# Nanobody substitutions against a LysR-type helix-turn-helix protein

The target is an HTH lysR-type domain-containing protein from Burkholderiales.

Target sequence: MADTAKSKPAATKKSAQKSAKPRPEVRFRMRIRSADAVALGPGKVALLEAVREYGSISAAARSLDMSYRRAWLLIDELNRSLKSPATHSEQGGQSGGGCTLTPVGETIIRLYRDVEEEAQRSCAKQIAELTRLIRS

Starting nanobody, numbered sequentially along the chain: DVQLVESGGGLVQAGGSLGLSCAASGTISRINAMGWYRQAPGKQREMVATSFSRGNIGYADSAKGRFTISRDNAKNTVYLQMNSLKPEDTAVYYCNYAELLRNGDDRDYWGQGTQVTVSS

Every structure and every effect on binding here is computed from a predicted interface, not measured.

## 1. R54K

The binder's Arg54, in CDR2, has no assignable contacts because the starting design cannot be placed reliably on the target. Does R54K weaken or strengthen binding?

Prediction: It weakens binding. Lysine keeps the charge but lacks arginine's broad hydrogen-bonding group. With the placement still uncertain, the cause is unknown.

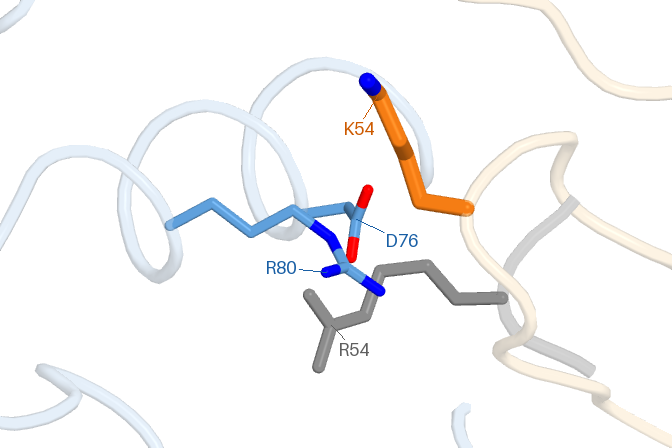
R54K near target Asp76 and Arg80, with the old side chain gray, the new one orange and target residues blue. In every panel, a dashed line is a polar contact in that particular model; the description keeps to bonds found in a majority of the models.

## 2. D106W

The binder's Asp106, in CDR3, also has no established partners. Where does the D106W variant stand against the starting design?

Prediction: About level. Trading a small acid for a large aromatic leaves the binding position unresolved, and the substitution is not kept.

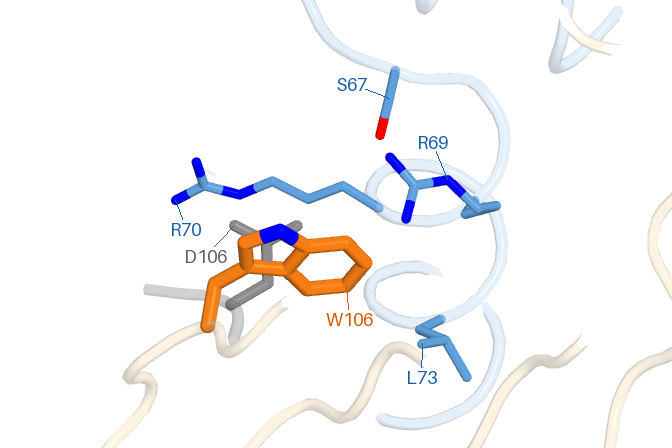
D106W with target Ser67, Arg69, Arg70 and Leu73.

## 3. N32F

The binder's Asn32 is a polar CDR1 residue with unknown contacts. How would binding shift with N32F?

Prediction: It would likely weaken. No dependable complex emerges to explain why, and asparagine stays.

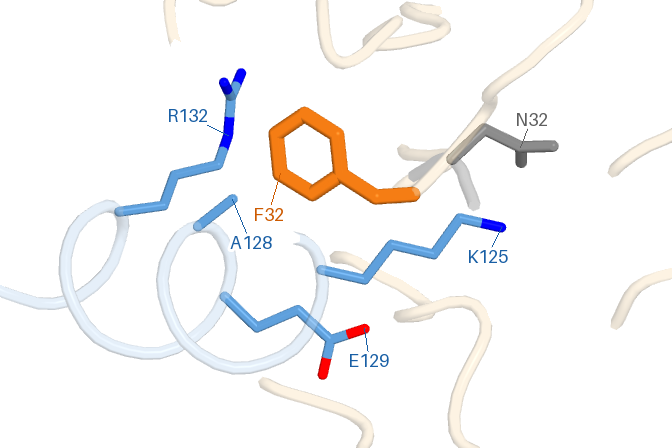
N32F with target Lys125, Ala128, Glu129 and Arg132, the old binder overlaid on the new pose.

## 4. G104Y

The binder's Gly104, in CDR3, has no known partner at this stage. Does G104Y weaken or strengthen binding?

Prediction: It weakens binding. The placement remains unreliable, though losing glycine's flexibility may constrain the loop.

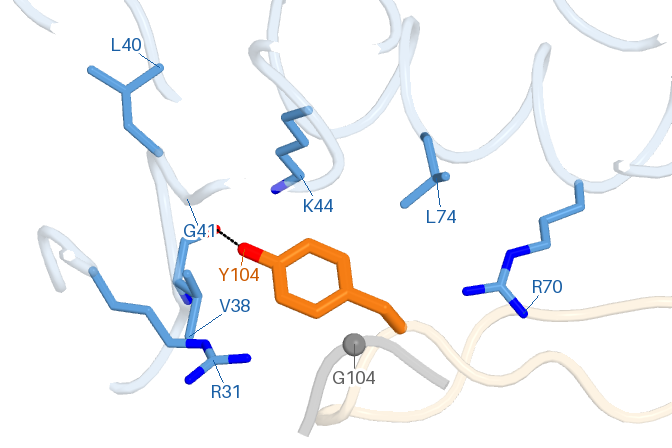
G104Y amid target Arg31, Val38, Lys44, Arg70 and Leu74.

## 5. F52S

The contacts of the binder's Phe52, in CDR2, are likewise unresolved. Where does F52S stand against the starting design?

Prediction: Behind it. Serine may give up useful hydrophobic surface, but there is no trustworthy structure to confirm this.

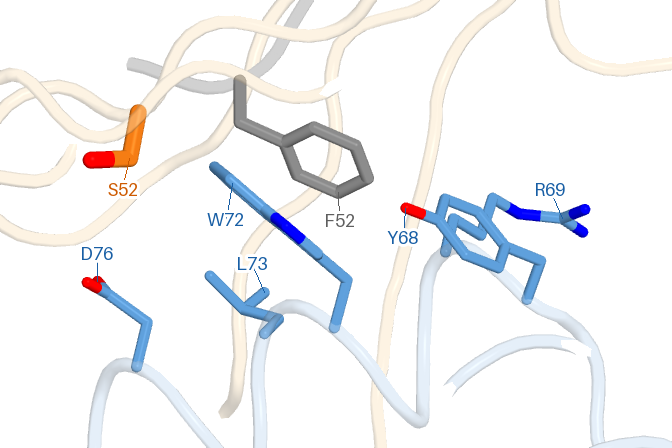
F52S with target Tyr68, Arg69, Trp72, Leu73 and Asp76.

## 6. G58E

The binder's Gly58, in CDR2, has no side chain and no defined contacts. How would binding shift with G58E?

Prediction: It would probably strengthen greatly. A credible complex appears, with Glu58 lying against Tyr68 on a target helix. The side chain may supply missing contact surface or steady the binder's backbone. This variant becomes the best design so far.

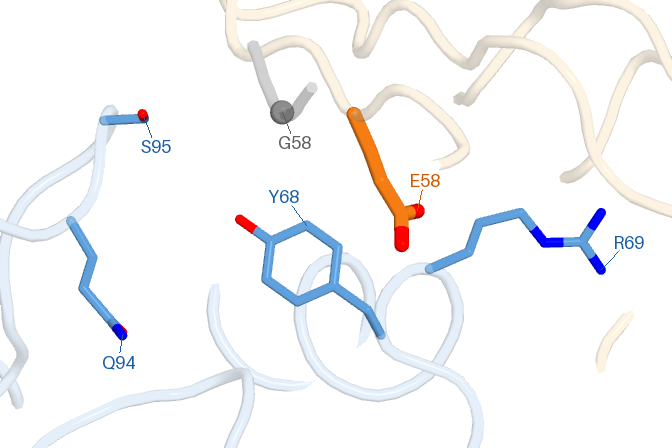
G58E with target Tyr68, Arg69, Gln94 and Ser95.

## 7. N96Q

The binder's Asn96, at the base of CDR3, hydrogen-bonds to target Arg69. Does N96Q weaken or strengthen binding?

Prediction: It weakens binding. Gln96 hydrogen-bonds to target Ser67 and Arg69, but the binder moves, and its Ile31 loses touch with target Asp76, Glu77 and Arg80. A larger side chain probably fits poorly here, despite the new contacts.

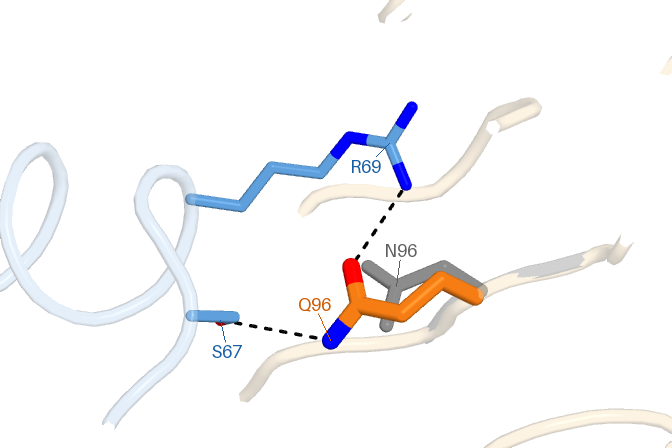
N96Q with target Ser67 and Arg69, the old binder overlaid on the new pose.

## 8. D106E

The binder's Asp106 now forms salt bridges with target Arg69 and Arg70 and rests against Arg70. Where does D106E stand relative to the best design so far?

Prediction: Ahead of it. Glu106 keeps the Arg69 salt bridge and still rests against Arg70, but loses that second charge pairing. The contacts do not explain the gain, although a longer acid might reach Arg69 more comfortably. D106E is carried forward with G58E.

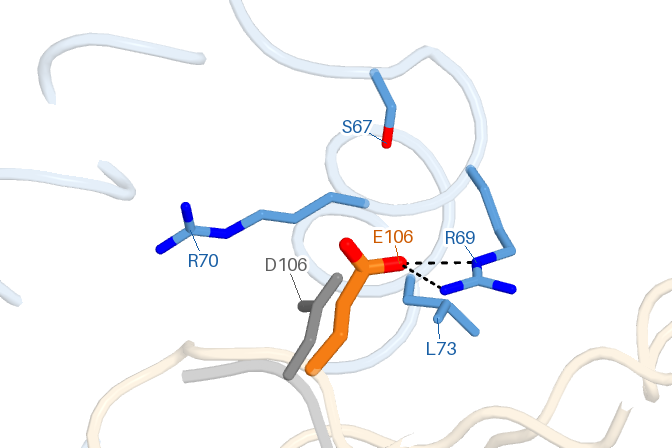
D106E with target Ser67, Arg69, Arg70 and Leu73.

## 9. D108Y

The binder's Asp108, in CDR3, also forms a salt bridge with target Arg69. How would binding shift with D108Y?

Prediction: It would likely weaken sharply. The binder can no longer be placed reliably. Tyrosine is bulky and neutral, so it probably cannot replace an acid beside this arginine.

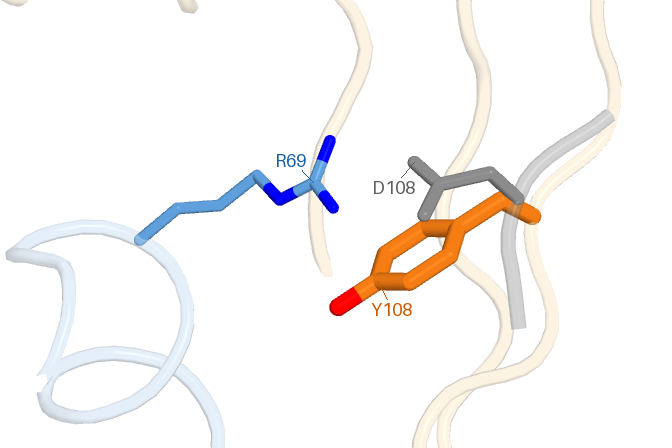
D108Y near target Arg69, the variant overlaid on the earlier design's pose.

## 10. R54W

The binder's Arg54 now lies against target Trp72, Asp76 and Arg80, pairing with Asp76 while close to Arg80's positive charge. Does R54W weaken or strengthen binding?

Prediction: It weakens binding greatly, and no credible complex remains. Tryptophan cannot make the salt bridge. Since lysine also fared worse earlier, arginine's shape and hydrogen bonding may matter along with its charge.

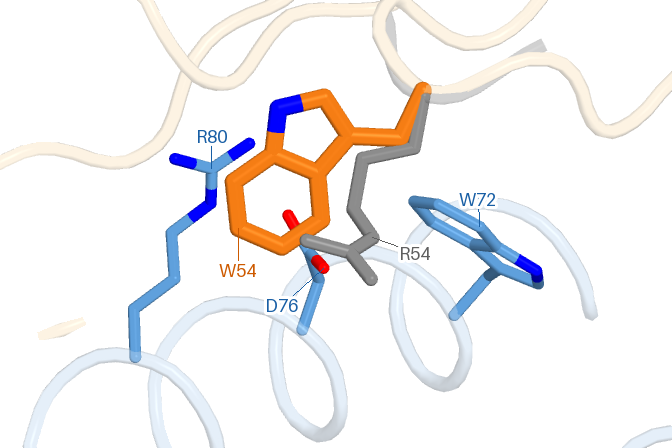
R54W near target Trp72, Asp76 and Arg80, the variant overlaid on the earlier design's pose.

## 11. R102M

The binder's Arg102, in CDR3, only grazes target Asp36 and Val38. Where does R102M stand relative to the best design so far?

Prediction: About level. Met102 settles against target Asp36 and Ala37, and the binder's Phe52 gains contact with target Leu73. This position seems tolerant, but the substitution is not kept.

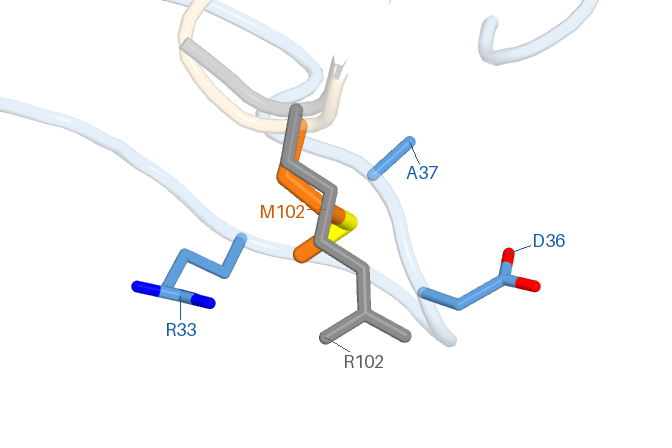
R102M with target Arg33, Asp36 and Ala37.

## 12. G104Y

In the design carrying G58E and D106E, the binder's Gly104 makes a backbone hydrogen bond with target Arg70. How would binding shift with G104Y in this setting?

Prediction: It would likely weaken. Tyr104 keeps that bond, contacts target Leu74, and both touches and hydrogen-bonds to target Val38, Lys44 and Glu77. The binder's Arg102 also pairs with target Asp36. These additions do not explain the decline, but both tests of tyrosine suggest that the loop prefers glycine.

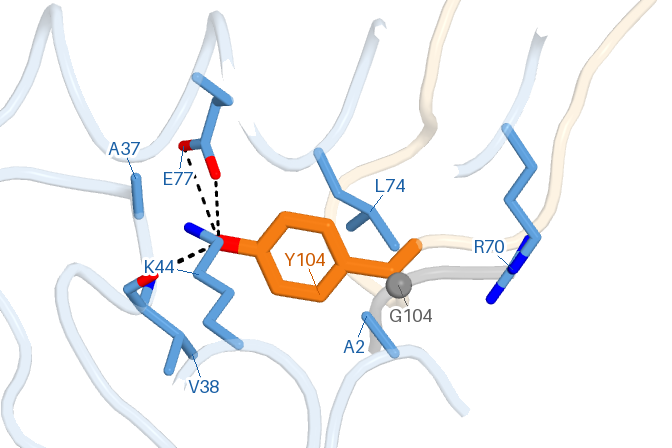
G104Y amid target Val38, Lys44, Arg70, Leu74 and Glu77.

## 13. I31K

The binder's Ile31, in CDR1, sits against target Leu73, Asp76, Glu77 and Arg80. Does I31K weaken or strengthen binding?

Prediction: It weakens binding severely, leaving the placement uncertain. The nearby target acids might seem to welcome lysine, but its long, charged side chain may be crowded here or repelled by Arg80.

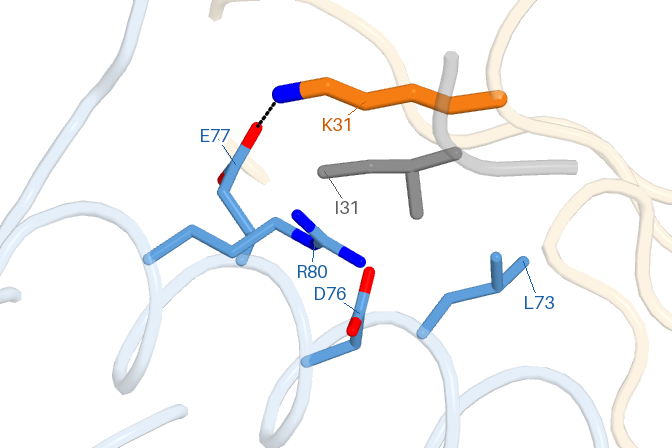
I31K with target Leu73, Asp76, Glu77 and Arg80.

## 14. L100M

The binder's Leu100, in CDR3, nestles against target Leu73, Leu74 and Glu77. Where does L100M stand relative to the best design so far?

Prediction: Far behind it, with no dependable complex. Methionine is also hydrophobic, so this patch probably favors leucine's branched, less flexible shape.

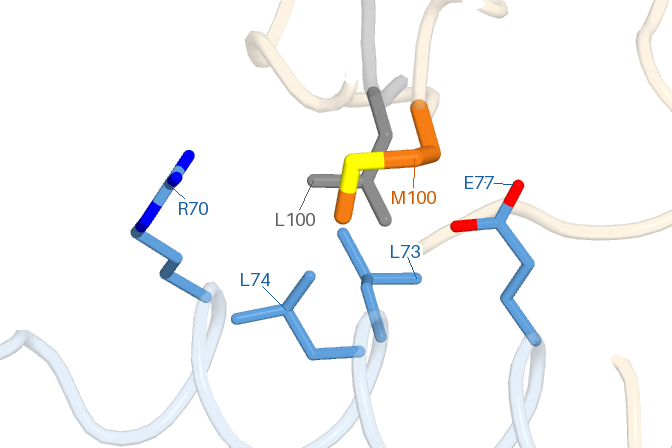
L100M with target Arg70, Leu73, Leu74 and Glu77.

## 15. A33Q

The binder's Ala33, in CDR1, touches target Arg69. How would binding shift with A33Q?

Prediction: It would likely weaken a great deal. The binder loses its defined position, perhaps because glutamine needs more room than the space beside Arg69 allows.

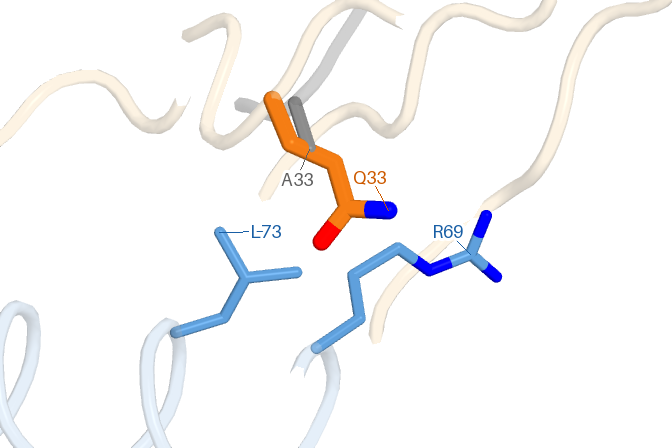
A33Q near target Arg69 and Leu73, the variant overlaid on the earlier design's pose.

## 16. I31S

The binder's Ile31 still spans target Leu73, Asp76, Glu77 and Arg80. Does I31S weaken or strengthen binding?

Prediction: It strengthens binding. Ser31 contacts only target Asp76, but hydrogen-bonds to it. The binder's Asn56 gains a hydrogen bond to target Trp72, and its Arg54 is no longer close to target Arg80's like charge. A small, neutral hydroxyl group probably suits this polar spot and lets its neighbors settle. I31S is carried forward.

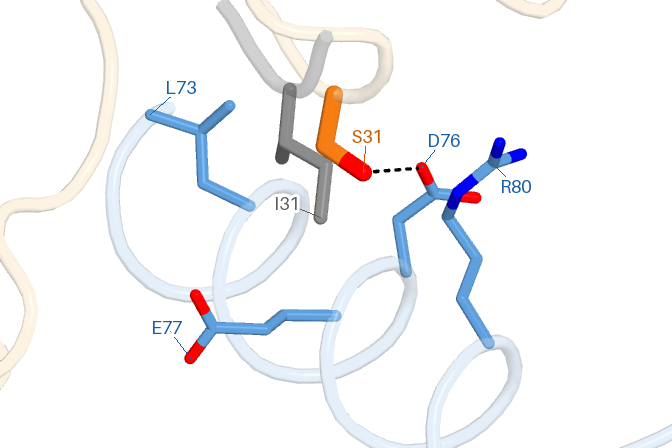
I31S with target Leu73, Asp76, Glu77 and Arg80.

## 17. N96H

The binder's Asn96 retains its hydrogen bond to target Arg69. Where does N96H stand relative to the best design so far?

Prediction: Far behind it. His96 touches Arg69 without the hydrogen bond. The binder's Ala98 loses contact with target Arg69, and its Glu106 no longer rests against target Arg70. As with glutamine, extra bulk seems to disturb a close fit.

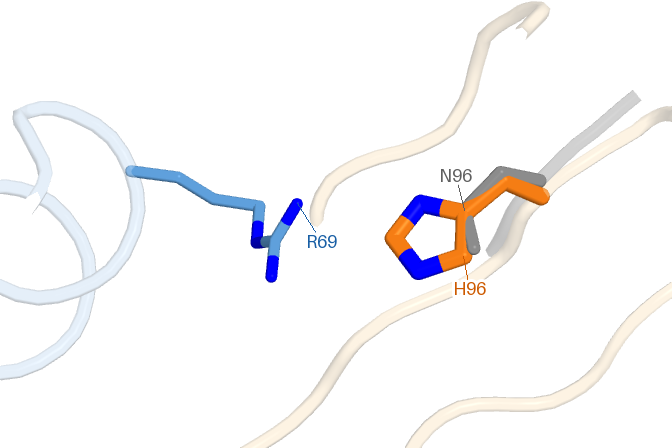
N96H with target Arg69.

## 18. S31D

The binder's Ser31 touches target Asp76 and hydrogen-bonds to it. How would binding shift with S31D?

Prediction: It would likely weaken sharply. Asp31 forms a salt bridge with target Arg80 but sits near the like charge of Asp76. The binder's Arg54 again approaches Arg80, and its Asn56 loses the hydrogen bond to target Trp72. Taken with I31K, this suggests that either charge is awkward among these mixed target charges.

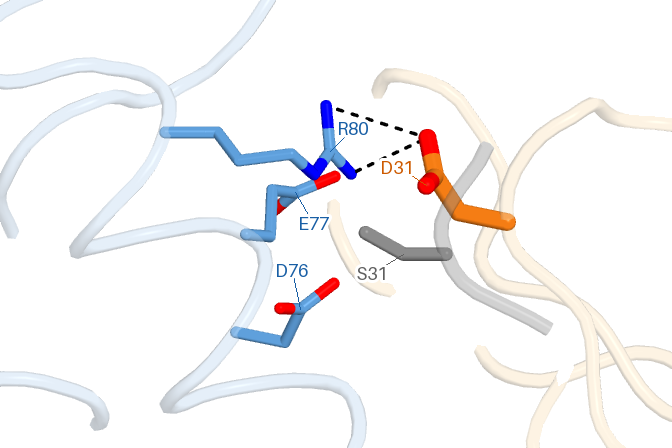
S31D with target Asp76, Glu77 and Arg80.

## What the predictions favor

The best design overall carries I31S, G58E and D106E. It is predicted to bind far better than the starting nanobody, with moderate confidence in the modelled interface.

Final sequence: DVQLVESGGGLVQAGGSLGLSCAASGTISRSNAMGWYRQAPGKQREMVATSFSRGNIEYADSAKGRFTISRDNAKNTVYLQMNSLKPEDTAVYYCNYAELLRNGDERDYWGQGTQVTVSS

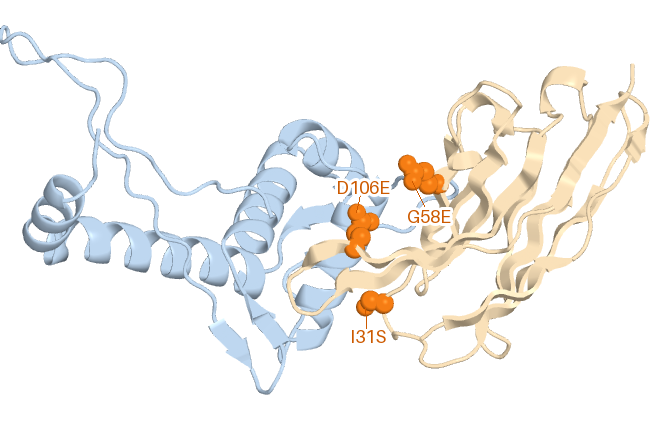
The final complex, with the target pale blue, the binder pale orange and the side chains changed from the start as orange spheres.

The predictions favor a binder that covers the target's helical face from Tyr68 to Arg80. Target Arg69 is the hub, taking salt bridges from the binder's Glu106 and Asp108 and hydrogen bonds from its Asn96 and framework Tyr37. Acids suit binder positions 106 and 108, while positions 33 and 96 appear to need compact side chains, alanine and asparagine.

Along the helix, the binder's Phe52 covers target Tyr68, Arg69 and Trp72, and its Glu58, the source of the largest predicted gain, meets target Tyr68 and Ser95. Target Leu73 and Leu74 favor the binder's branched Leu100. Target Asp76 is best served by arginine at binder position 54 and a small, neutral hydrogen-bond donor at 31. Glycine is preferred at binder position 104, beside target Arg70, while position 102 is more forgiving.

The predictions argue against added bulk at binder positions 33, 96 and 104, a charge at 31, and loss of the salt bridges at 54 and 108. Even conservative substitutions can be costly, and extra contacts alone do not ensure stronger predicted binding.